Nanobody substitutions against a bacterial histidine kinase/HSP90-like ATPase domain-containing protein

The target is a histidine kinase/HSP90-like ATPase domain-containing protein from Bacteria, possibly shown as a single domain: MTRHNHISLLPSLRERLRRDSAVPVSPSSSGMGVLLSYTGLVDGDMIAHLVQLAERALHHSPRTRKEVKRATFVLIEAIQNVLHHGHIDDRGDITLYLTLENTPLGYQLHCGNLMEEDTAAQLTERIGELNNLSHSELRKAYIDALCQGGQDVRFGNAGLGLISMAKRTAGPIEFESVPHESGLRMVTLTATIQG
The binder is a nanobody, numbered sequentially along the chain, and its starting sequence is: EVQLQESGGGLVQAGGSLRLSCAASGRNVDVMNLGWFRQAPGKEREFVAEITAFGDNTYYADSVKGRFTISRDNAKNTVYLQMNSLKPEDTAVYYCAAKLFLIRSSRYWGQGTQVTVSS

In silico complex, binder last:
């Protein structure tokens, strides 16, 4: 039964992943489709491994080196967003649901995780604010935060990664939050990267 | 573990130039942003410049914009700071910094290299 938006998407992602580890997915003959899917635990060490796998998959797609670099940056920031804001379960672990696709609109990155309701509400508001900033405004906000020791006065520590991601995406960052049966929110961040 | 080793500091006359280098090694350095901060005696450490992983963006503090240039050689994992038109106010210990963006907000720091600009 696929009644809820995020729940329906995440089971489909799990069906493409056979194991609790990163599994490259063979793209179609046109190079379109899912390039990398991952469902599993994530920590700071996993970022480099996922980036390495993603770069290999991206280099086999028909897009430019600039687009590959942008997608890699957005991947890093999205995973870091999960590490910073994701729900830490009773075992001390954070679960990441990740899909990287090559689509006619560009590369698309989908990141899903469980999150506390208040945190999900805060991120929804902050992402909305960032989606309204121009490129020059985003650059200024980033520099201001660096000059203040890495804290963004407007967005706090959590805002630097979101600013960096917003600077590299085509159009708005999509962020959805739905109730999860655990009493938490299932959140999904979607970013599109074009040349 | 990330290690950062600065070099190239020294004594220079006002209006002169110096080039600082920082060799970065360790896990994940190829996906880190690299940059420079400086600290004058009695002052807080302040941001100077940053270059992103893969080198696609650079950022500068207003006080150095137009005079300093940051660059990186990803094959060597080395970041450079070309400092031109140096002023006595640029006198400071310059620190190389690396950050895997967003995680823990902490930076890795080098030992620092002294830059002294005399009148």
């Amino acid at each position: 039964m696929t009644r809820h938006n995020h729940i329906s998407l995440l089971p489909s992602l799990r069906e493409r992943l056979r194991r609790d580890s990163a599994v490259p997915v063979s793209p179609s003959s046109s190079g379109m489709g899912v390039l990398l899917s991952y469902t599993g635990l994530v920590d700071g060490d996993m970022i480099a491994h996922l980036v390495q796998l993603a770069e290999r998959a991206l280099h086999h797609s028909p897009r430019t080196r600039k687009e590959v670099k942008r997608a890699t940056f957005v991947l890093i920031e999205a995973i870091q967003n999960v590490l910073h804001h994701g729900h830490i379960d009773d075992r001390g672990d954070i679960t990441l649901y990740l899909t990287l696709e090559n689509t006619p609109l560009g590369y698309q990155l989908h990141c899903g995780n469980l999150m506390e309701e208040d945190t999900a509400a805060q991120l929804t508001e902050r992402i909305g604010e960032l989606n309204n900033l121009s490129h020059s405004e985003l650059r200024k906000a980033y520099i201001d935060a660096l000059c203040q020791g890495g804290q963004d006065v407007r967005f706090g520590n959590a805002g630097l990664g979101l600013i960096s991601m917003a600077k590299r995406t085509a159009g708005p960052i999509e962020f959805e939050s739905v109730p999860h049966e655990s009493g938490l929110r299932m959140v999904t961040l979607t970013a599109t990267i074009q040349g | 573990e990330v290690q950062l080793q600065e070099s190239g500091g020294g004594l220079v006359q006002a209006g002169g130039s110096l080039r600082l280098s920082c060799a970065a090694s360790g896990r994940n350095v190829d996906v880190m942003n690299l940059g420079w901060f400086r600290q004058a005696p009695g002052k807080e450490r302040e941001f100077v410049a940053e270059i992103t992983a893969f080198g696609d963006n650079t950022y500068y503090a207003d006080s150095v914009k137009g005079r300093f240039t940051i660059s990186r050689d990803n094959a060597k994992n080395t970041v450079y700071l070309q400092m031109n038109s140096l002023k006595p106010e640029d006198t400071a210990v310059y620190y190389c910094a690396a950050k895997l963006f967003l995680i823990r907000s902490s930076r890795y720091w080098g030992q620092g290299t002294q830059v002294t600009v005399s009148s």
The structures and binding outcomes described here all come from a structure prediction model; none has been measured.

The first mutant carries Phe101Leu, in CDR3. It is predicted to bind more weakly than the starting design, which stays the best design so far. Phe101 packs on the target's Glu77 and Leu160, and its backbone hydrogen-bonds to Gln80. Leu101 is not placed reliably enough to read its contacts. Losing the broad aromatic ring probably costs packing here.

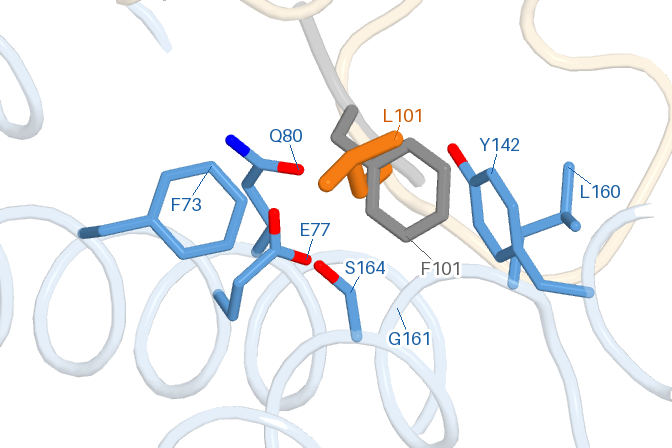
Close-up of Phe101Leu, with the old side chain in gray, the new one in orange and target residues, including Phe73, Glu77 and Gln80, in blue. In every panel, a dashed line is a polar contact in that particular model; only those that persist from model to model count as bonds in the text.

The next mutant joins two CDR3 substitutions, Leu100Asn + Leu102Tyr. Predicted affinity decreases, and the starting design is kept. Leu102 packs on the target's Gln80, while Leu100 makes only slight contact with it. Neither new side chain has a dependable position, so the contacts do not explain the loss, and the two substitutions cannot be told apart.

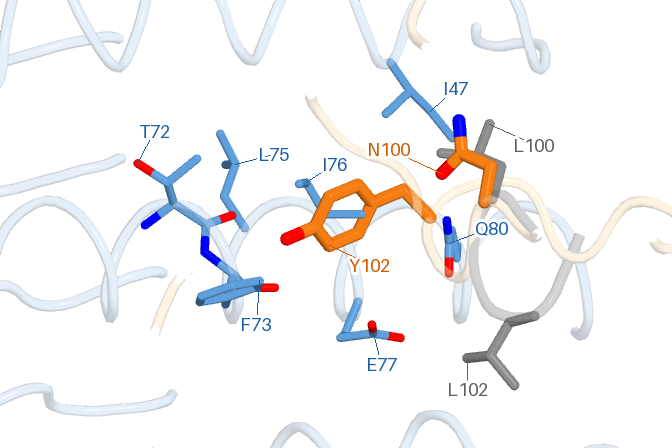
Close-up of Leu100Asn + Leu102Tyr, the variant laid onto the earlier design's pose, with target residues including Phe73, Ile76 and Gln80.

Glu50Lys changes a CDR2 residue, and the mutant is predicted to bind worse; it is not carried forward. Glu50 hydrogen-bonds to the target's Tyr142 and packs on Leu146. The position of Lys50 is uncertain. A likely reason for the drop is that lysine, with its opposite charge, cannot replace the acidic group that bonds to Tyr142.

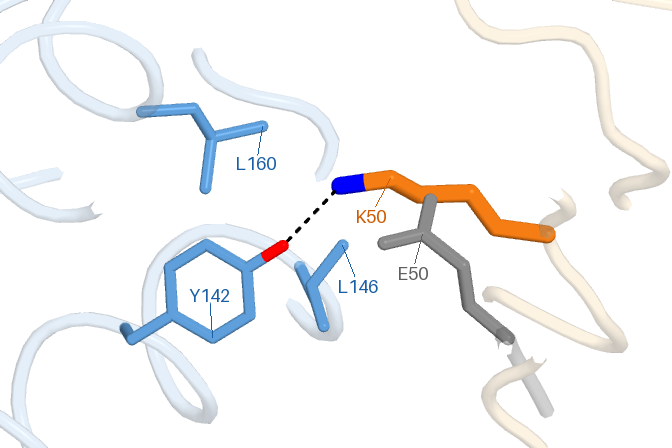
Close-up of Glu50Lys, with the target's Tyr142, Leu146 and Leu160.

Gly55Asp + Lys99Arg pairs a CDR2 substitution with one in CDR3. This mutant is predicted to bind much more tightly and becomes the best design so far. Neither original residue holds a steady contact with the target. Asp55 packs on the target's Lys69 and Phe73 and forms a salt bridge with Arg168, while Arg99 hydrogen-bonds to Tyr142. Asp56 gives up its own salt bridge with Arg168. The new acid probably suits this basic part of the target, but the pair alone does not show how the gain is shared.

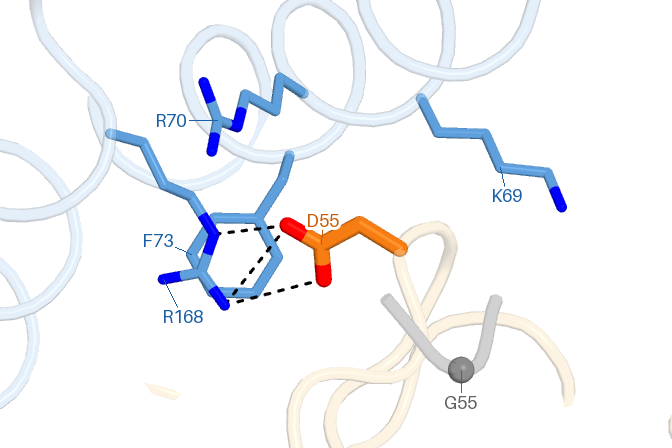
Close-up of Gly55Asp, the old binder laid onto the new pose, with the target's Lys69, Arg70, Phe73 and Arg168.

Asp55Gly reverses the CDR2 half of that pair and leaves Arg99 in place. Predicted affinity decreases greatly, so Asp55 stays. Glycine has no side chain to pack on the target's Lys69 and Phe73 or to pair with Arg168, and its own placement is unclear. Because only this position changes, the result suggests that Asp55 carries much of the preceding gain. Arg99's share remains untested.

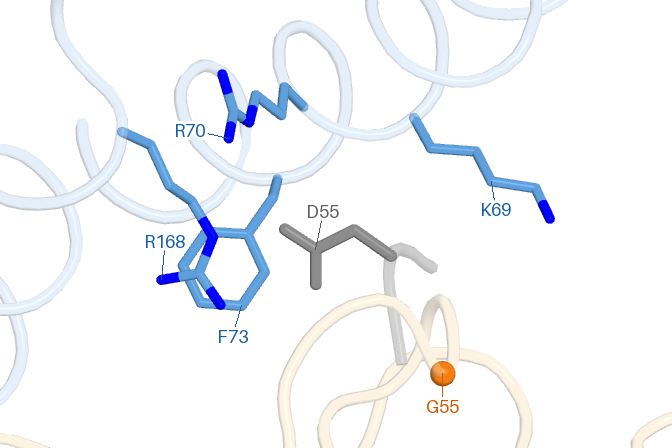
Close-up of Asp55Gly, the variant laid onto the earlier design's pose, with the target's Lys69, Arg70, Phe73 and Arg168.

Thr58Val + Leu102Tyr changes one residue in CDR2 and one in CDR3. Predicted binding is about the same, and the mutant is not adopted. Residue 58 keeps its backbone hydrogen bond to the target's Arg139, which a side-chain change need not disturb. Tyr102 has only light contact with Gln80 and Asn157, where Leu102 packs on Gln80. Elsewhere, Arg107 gains a hydrogen bond to the backbone of Gly149, while Arg27 loses its salt bridge with Asp45.

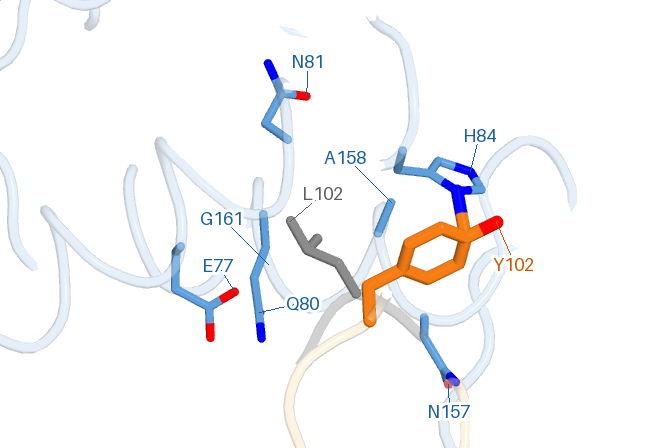
Close-up of Leu102Tyr, with target residues including Gln80, His84 and Asn157.

Arg104Gly removes a long, charged side chain from CDR3. The mutant is predicted to bind far better and is the new best design so far. Arg104 packs on the target's Asn157, whereas Gly104 just grazes His84. The gains appear nearby: Leu102 now packs on Phe73 and Glu77, and its backbone hydrogen-bonds to Glu77. Removing the bulk of arginine may let the loop settle more favorably, even though the binder's Arg27 and Tyr59 each lose a polar contact.

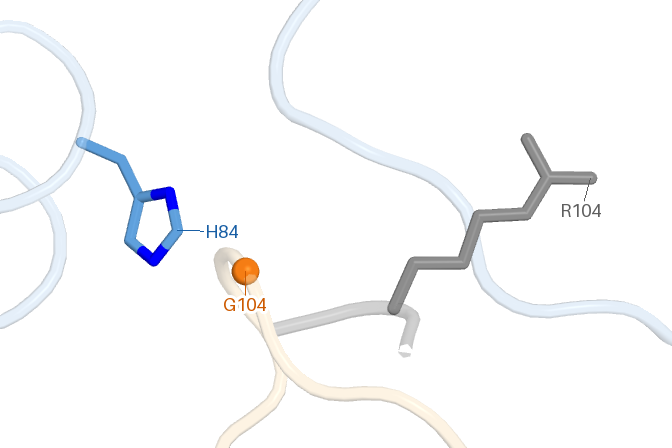
Close-up of Arg104Gly, the old binder laid onto the new pose, with the target's His84.

Phe101Leu is then tried on this new background. It is predicted to bind more weakly, and Phe101 is retained. Phe101 packs on the target's Ile47, Ile76 and Gln80. Leu101 packs on Phe73 and Ile76 and gains a backbone hydrogen bond to Gln80, but Leu102 loses both its packing on Phe73 and its backbone bond to Glu77. The smaller, nonaromatic side chain probably fills this site less well.

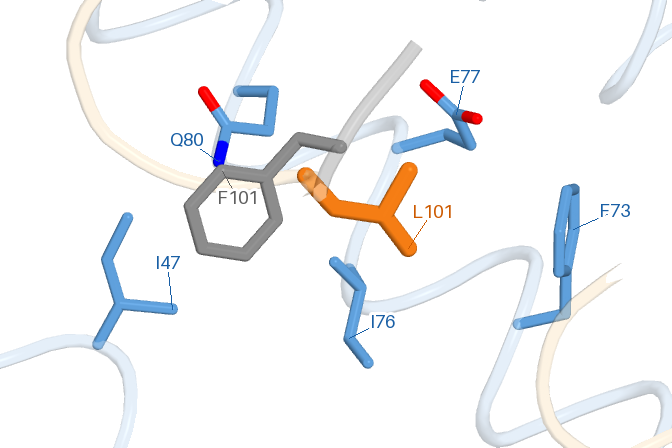
Close-up of Phe101Leu on the later background, with target residues including Ile47, Phe73, Ile76 and Gln80.

Asn57Glu puts an acid into CDR2. Predicted affinity increases, and this mutant becomes the best design so far. Asn57 touches the target's Arg168 only lightly; Glu57 forms salt bridges with Arg70 and Lys167. The likely reason is charge: a negative side chain now faces two positive ones.

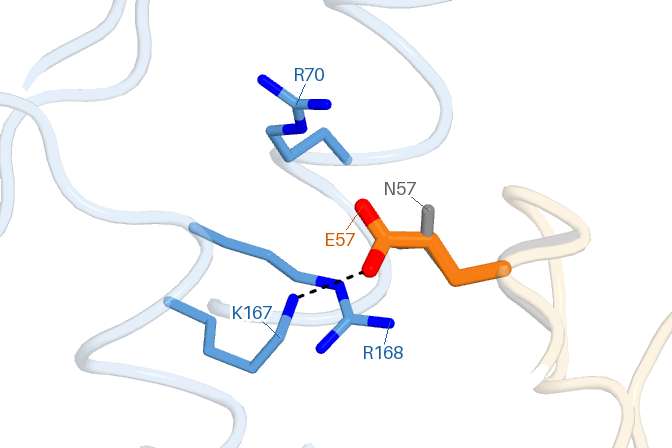
Close-up of Asn57Glu, with the target's Arg70, Lys167 and Arg168.

Phe54Leu + Ile103Arg alters CDR2 and CDR3 together. The mutant is predicted to bind much more weakly and is set aside. Phe54 packs on the target's Lys69, Thr72, Phe73 and Ile76, but Leu54 keeps only Thr72. Ile103 packs on five target residues and makes backbone hydrogen bonds to Glu77 and Gln80; Arg103 retains only packing on His84. Both changes seem to cost contacts, and this mutant cannot divide the blame.

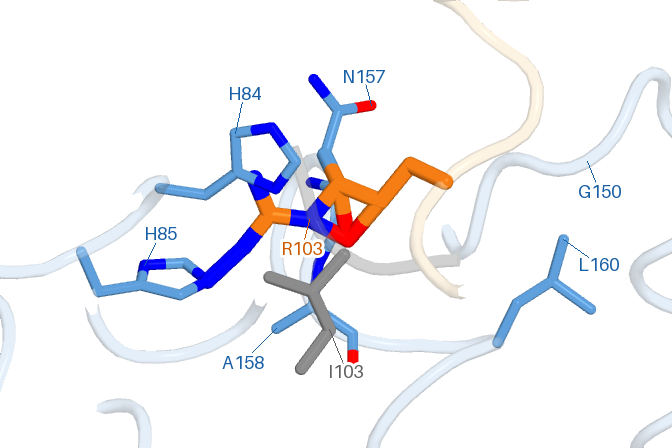
Close-up of Ile103Arg, the old binder laid onto the new pose, with target residues including His84, Asn157 and Ala158.

Val31Tyr enlarges a CDR1 residue. It is predicted to bind worse, so Val31 remains. Val31 has no steady contact with the target, while Tyr31 packs on Ala48 and Val51, and Phe101 adds packing on Ile47. These added contacts do not explain the drop; more contact is evidently not always better in the predictions.

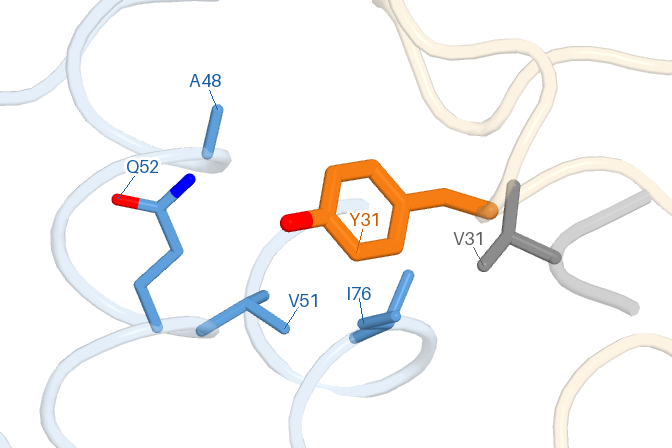
Close-up of Val31Tyr, with the target's Ala48, Val51, Gln52 and Ile76.

Asp30Arg + Phe101Leu combines CDR1 and CDR3 changes. Predicted affinity decreases, and neither substitution is kept. Arg30 forms a salt bridge with the target's Glu55, a contact Asp30 lacks. Leu101 trades packing on Gln80 for packing on Phe73, while Leu102 loses its contacts with Phe73 and Glu77. The loss of the aromatic ring may outweigh the new charge pair, though the individual effects are not separated here.

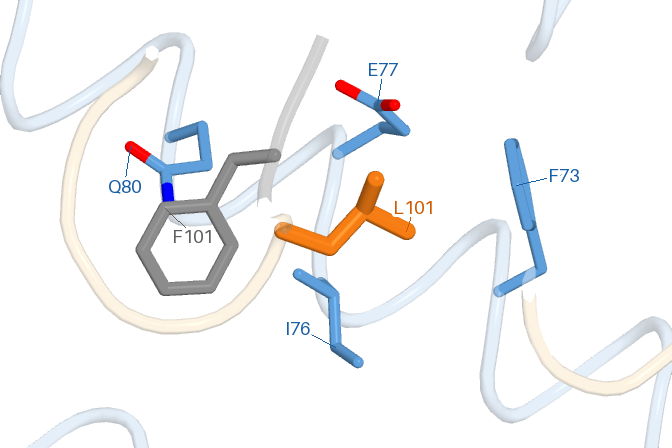
Close-up of Phe101Leu from the mutant that also carries Asp30Arg, with the target's Phe73, Ile76, Glu77 and Gln80.

Ser106Tyr places a large aromatic residue late in CDR3. The mutant is predicted to bind much worse and goes no further. Ser106 has no steady target contact, and Tyr106 gains only a faint one with Leu146. Meanwhile Ile103 loses its backbone hydrogen bonds to the target's Glu77 and Gln80. The added bulk may disturb the loop that makes those bonds.

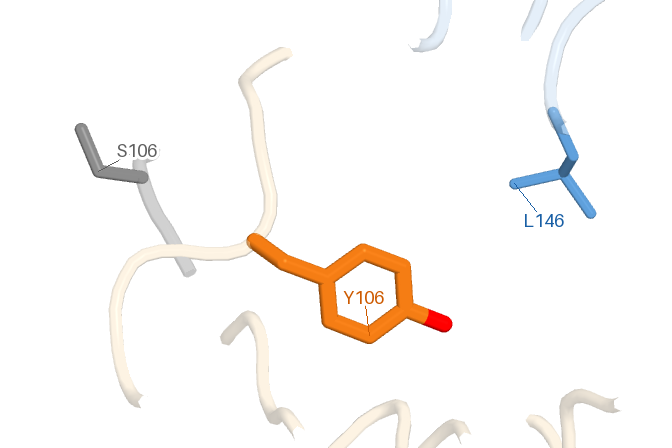
Close-up of Ser106Tyr, the old binder laid onto the new pose, with the target's Leu146.

Ser105Gly trims the neighboring CDR3 residue. It is predicted to bind more weakly, and Ser105 is kept. Serine makes only marginal contact with the target's Asn157, and glycine makes none that is steady. So small a change in contact does not account for the result, although glycine's extra backbone flexibility may contribute.

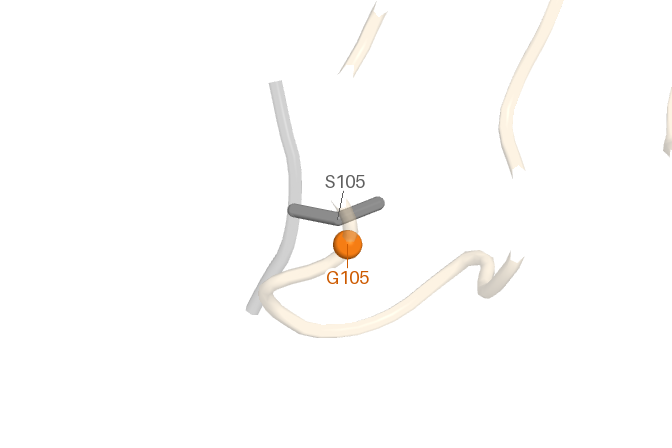
Close-up of Ser105Gly, where no target residue is close enough to be drawn.

Phe54Leu is now tested alone in CDR2. Predicted affinity decreases greatly, and Phe54 stays. Leu54 still packs on the target's Lys69 and Phe73 but loses Thr72 and Ile76. Thr52 also loses its hydrogen bond to Arg168, and Asp55 its packing on Lys69. Leucine is probably too small, and lacks the aromatic face, to cover this surface as phenylalanine does.

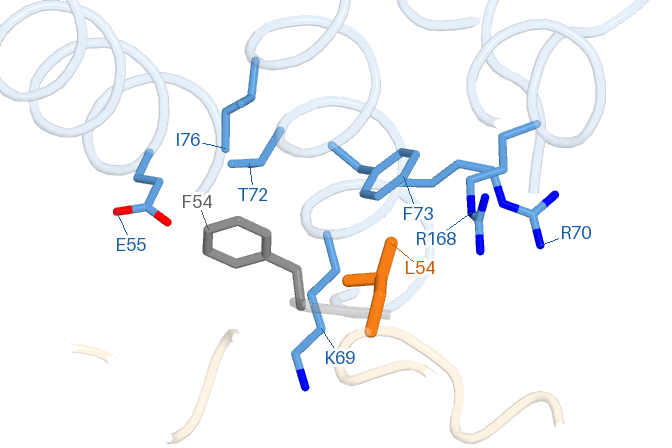
Close-up of Phe54Leu, with target residues including Lys69, Thr72, Phe73 and Ile76.

Asp55Glu + Gly104Pro changes CDR2 and CDR3. This mutant is predicted to bind far more weakly and is not carried forward. Glu55 keeps a salt bridge with the target's Arg168 and adds one with Arg70, but loses the packing on Lys69. Pro104 packs on Asn157. Thr52 loses its hydrogen bond to Arg168, and Leu102 its packing on Phe73. Proline's rigidity may not suit the loop, but the two effects remain entangled.

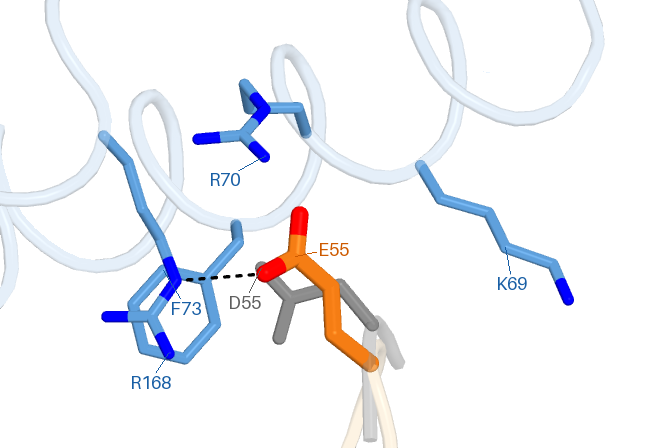
Close-up of Asp55Glu, with the target's Lys69, Arg70, Phe73 and Arg168.

Asp30Arg + Val31Tyr changes two neighbors in CDR1. The pair is predicted to bind worse, and both original residues remain. Arg30 forms a salt bridge with the target's Glu55, while Tyr31 only brushes Val51. Leu102 loses packing on Phe73 and Tyr142 and its backbone hydrogen bond to Glu77. The new charge pair evidently does not compensate, but the cause is not isolated.

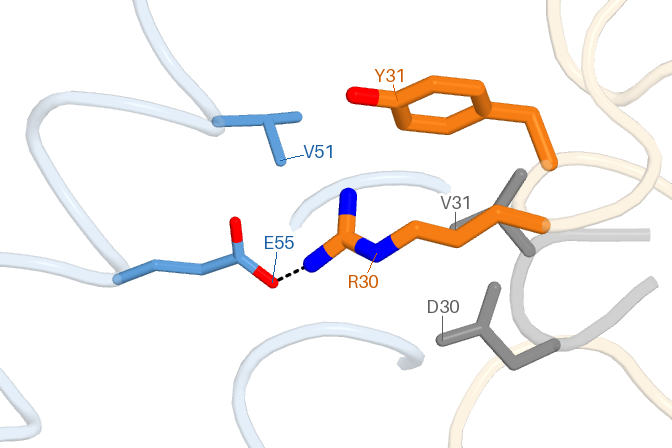
Close-up of Asp30Arg + Val31Tyr, with the target's Val51 and Glu55.

Val31Tyr + Phe54Leu joins CDR1 and CDR2 substitutions. Predicted binding is much weaker, and the best design so far is unchanged. Tyr31 packs on the target's Val51, Glu55 and Ile76 and hydrogen-bonds to Glu55. Leu54 loses Ile76, and Leu102 loses its backbone bond to Glu77. Since Phe54Leu alone also brings a large predicted loss, the smaller side chain at 54 is a plausible main cause.

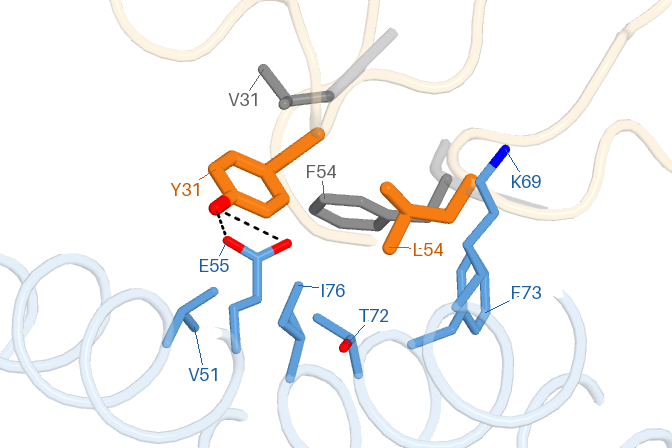
Close-up of Val31Tyr + Phe54Leu, with target residues including Val51, Glu55, Phe73 and Ile76.

The overall best is therefore the mutant reached with Asn57Glu. It carries Gly55Asp, Lys99Arg, Arg104Gly and Asn57Glu, and is predicted to bind much more tightly than the starting design: EVQLQESGGGLVQAGGSLRLSCAASGRNVDVMNLGWFRQAPGKEREFVAEITAFDDETYYADSVKGRFTISRDNAKNTVYLQMNSLKPEDTAVYYCAARLFLIGSSRYWGQGTQVTVSS

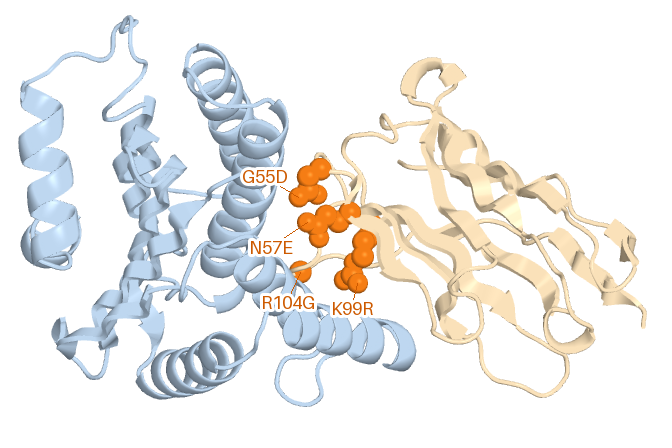
The whole final complex, with the target in pale blue, the binder in pale orange and the side chains that differ from the start as orange spheres.

The predictions favor a binder that combines acids in CDR2 with snug hydrophobic packing. Asp55 and Glu57 answer the target's basic Arg70, Lys167 and Arg168; an acid at 55 matters greatly, though glutamate there was tried only alongside Pro104. Glu50 also appears worth keeping for Tyr142. Phe54 and Phe101 should stay aromatic, since leucine is predicted to be worse at each, both alone and in combination.

In CDR3, Leu102 and Ile103 supply packing and backbone hydrogen bonds around Glu77 and Gln80. Tyrosine at 102 looked neutral beside Thr58Val on an earlier background, and arginine at 103 was never tested alone. The predictions favor glycine over arginine at 104 and serine at 105 and 106, and they warn against tyrosine at 106. In CDR1, Val31 is preferred to tyrosine, and Arg30 has shown no benefit in combinations. New contacts at the edge are a poor trade if they come with a weaker center.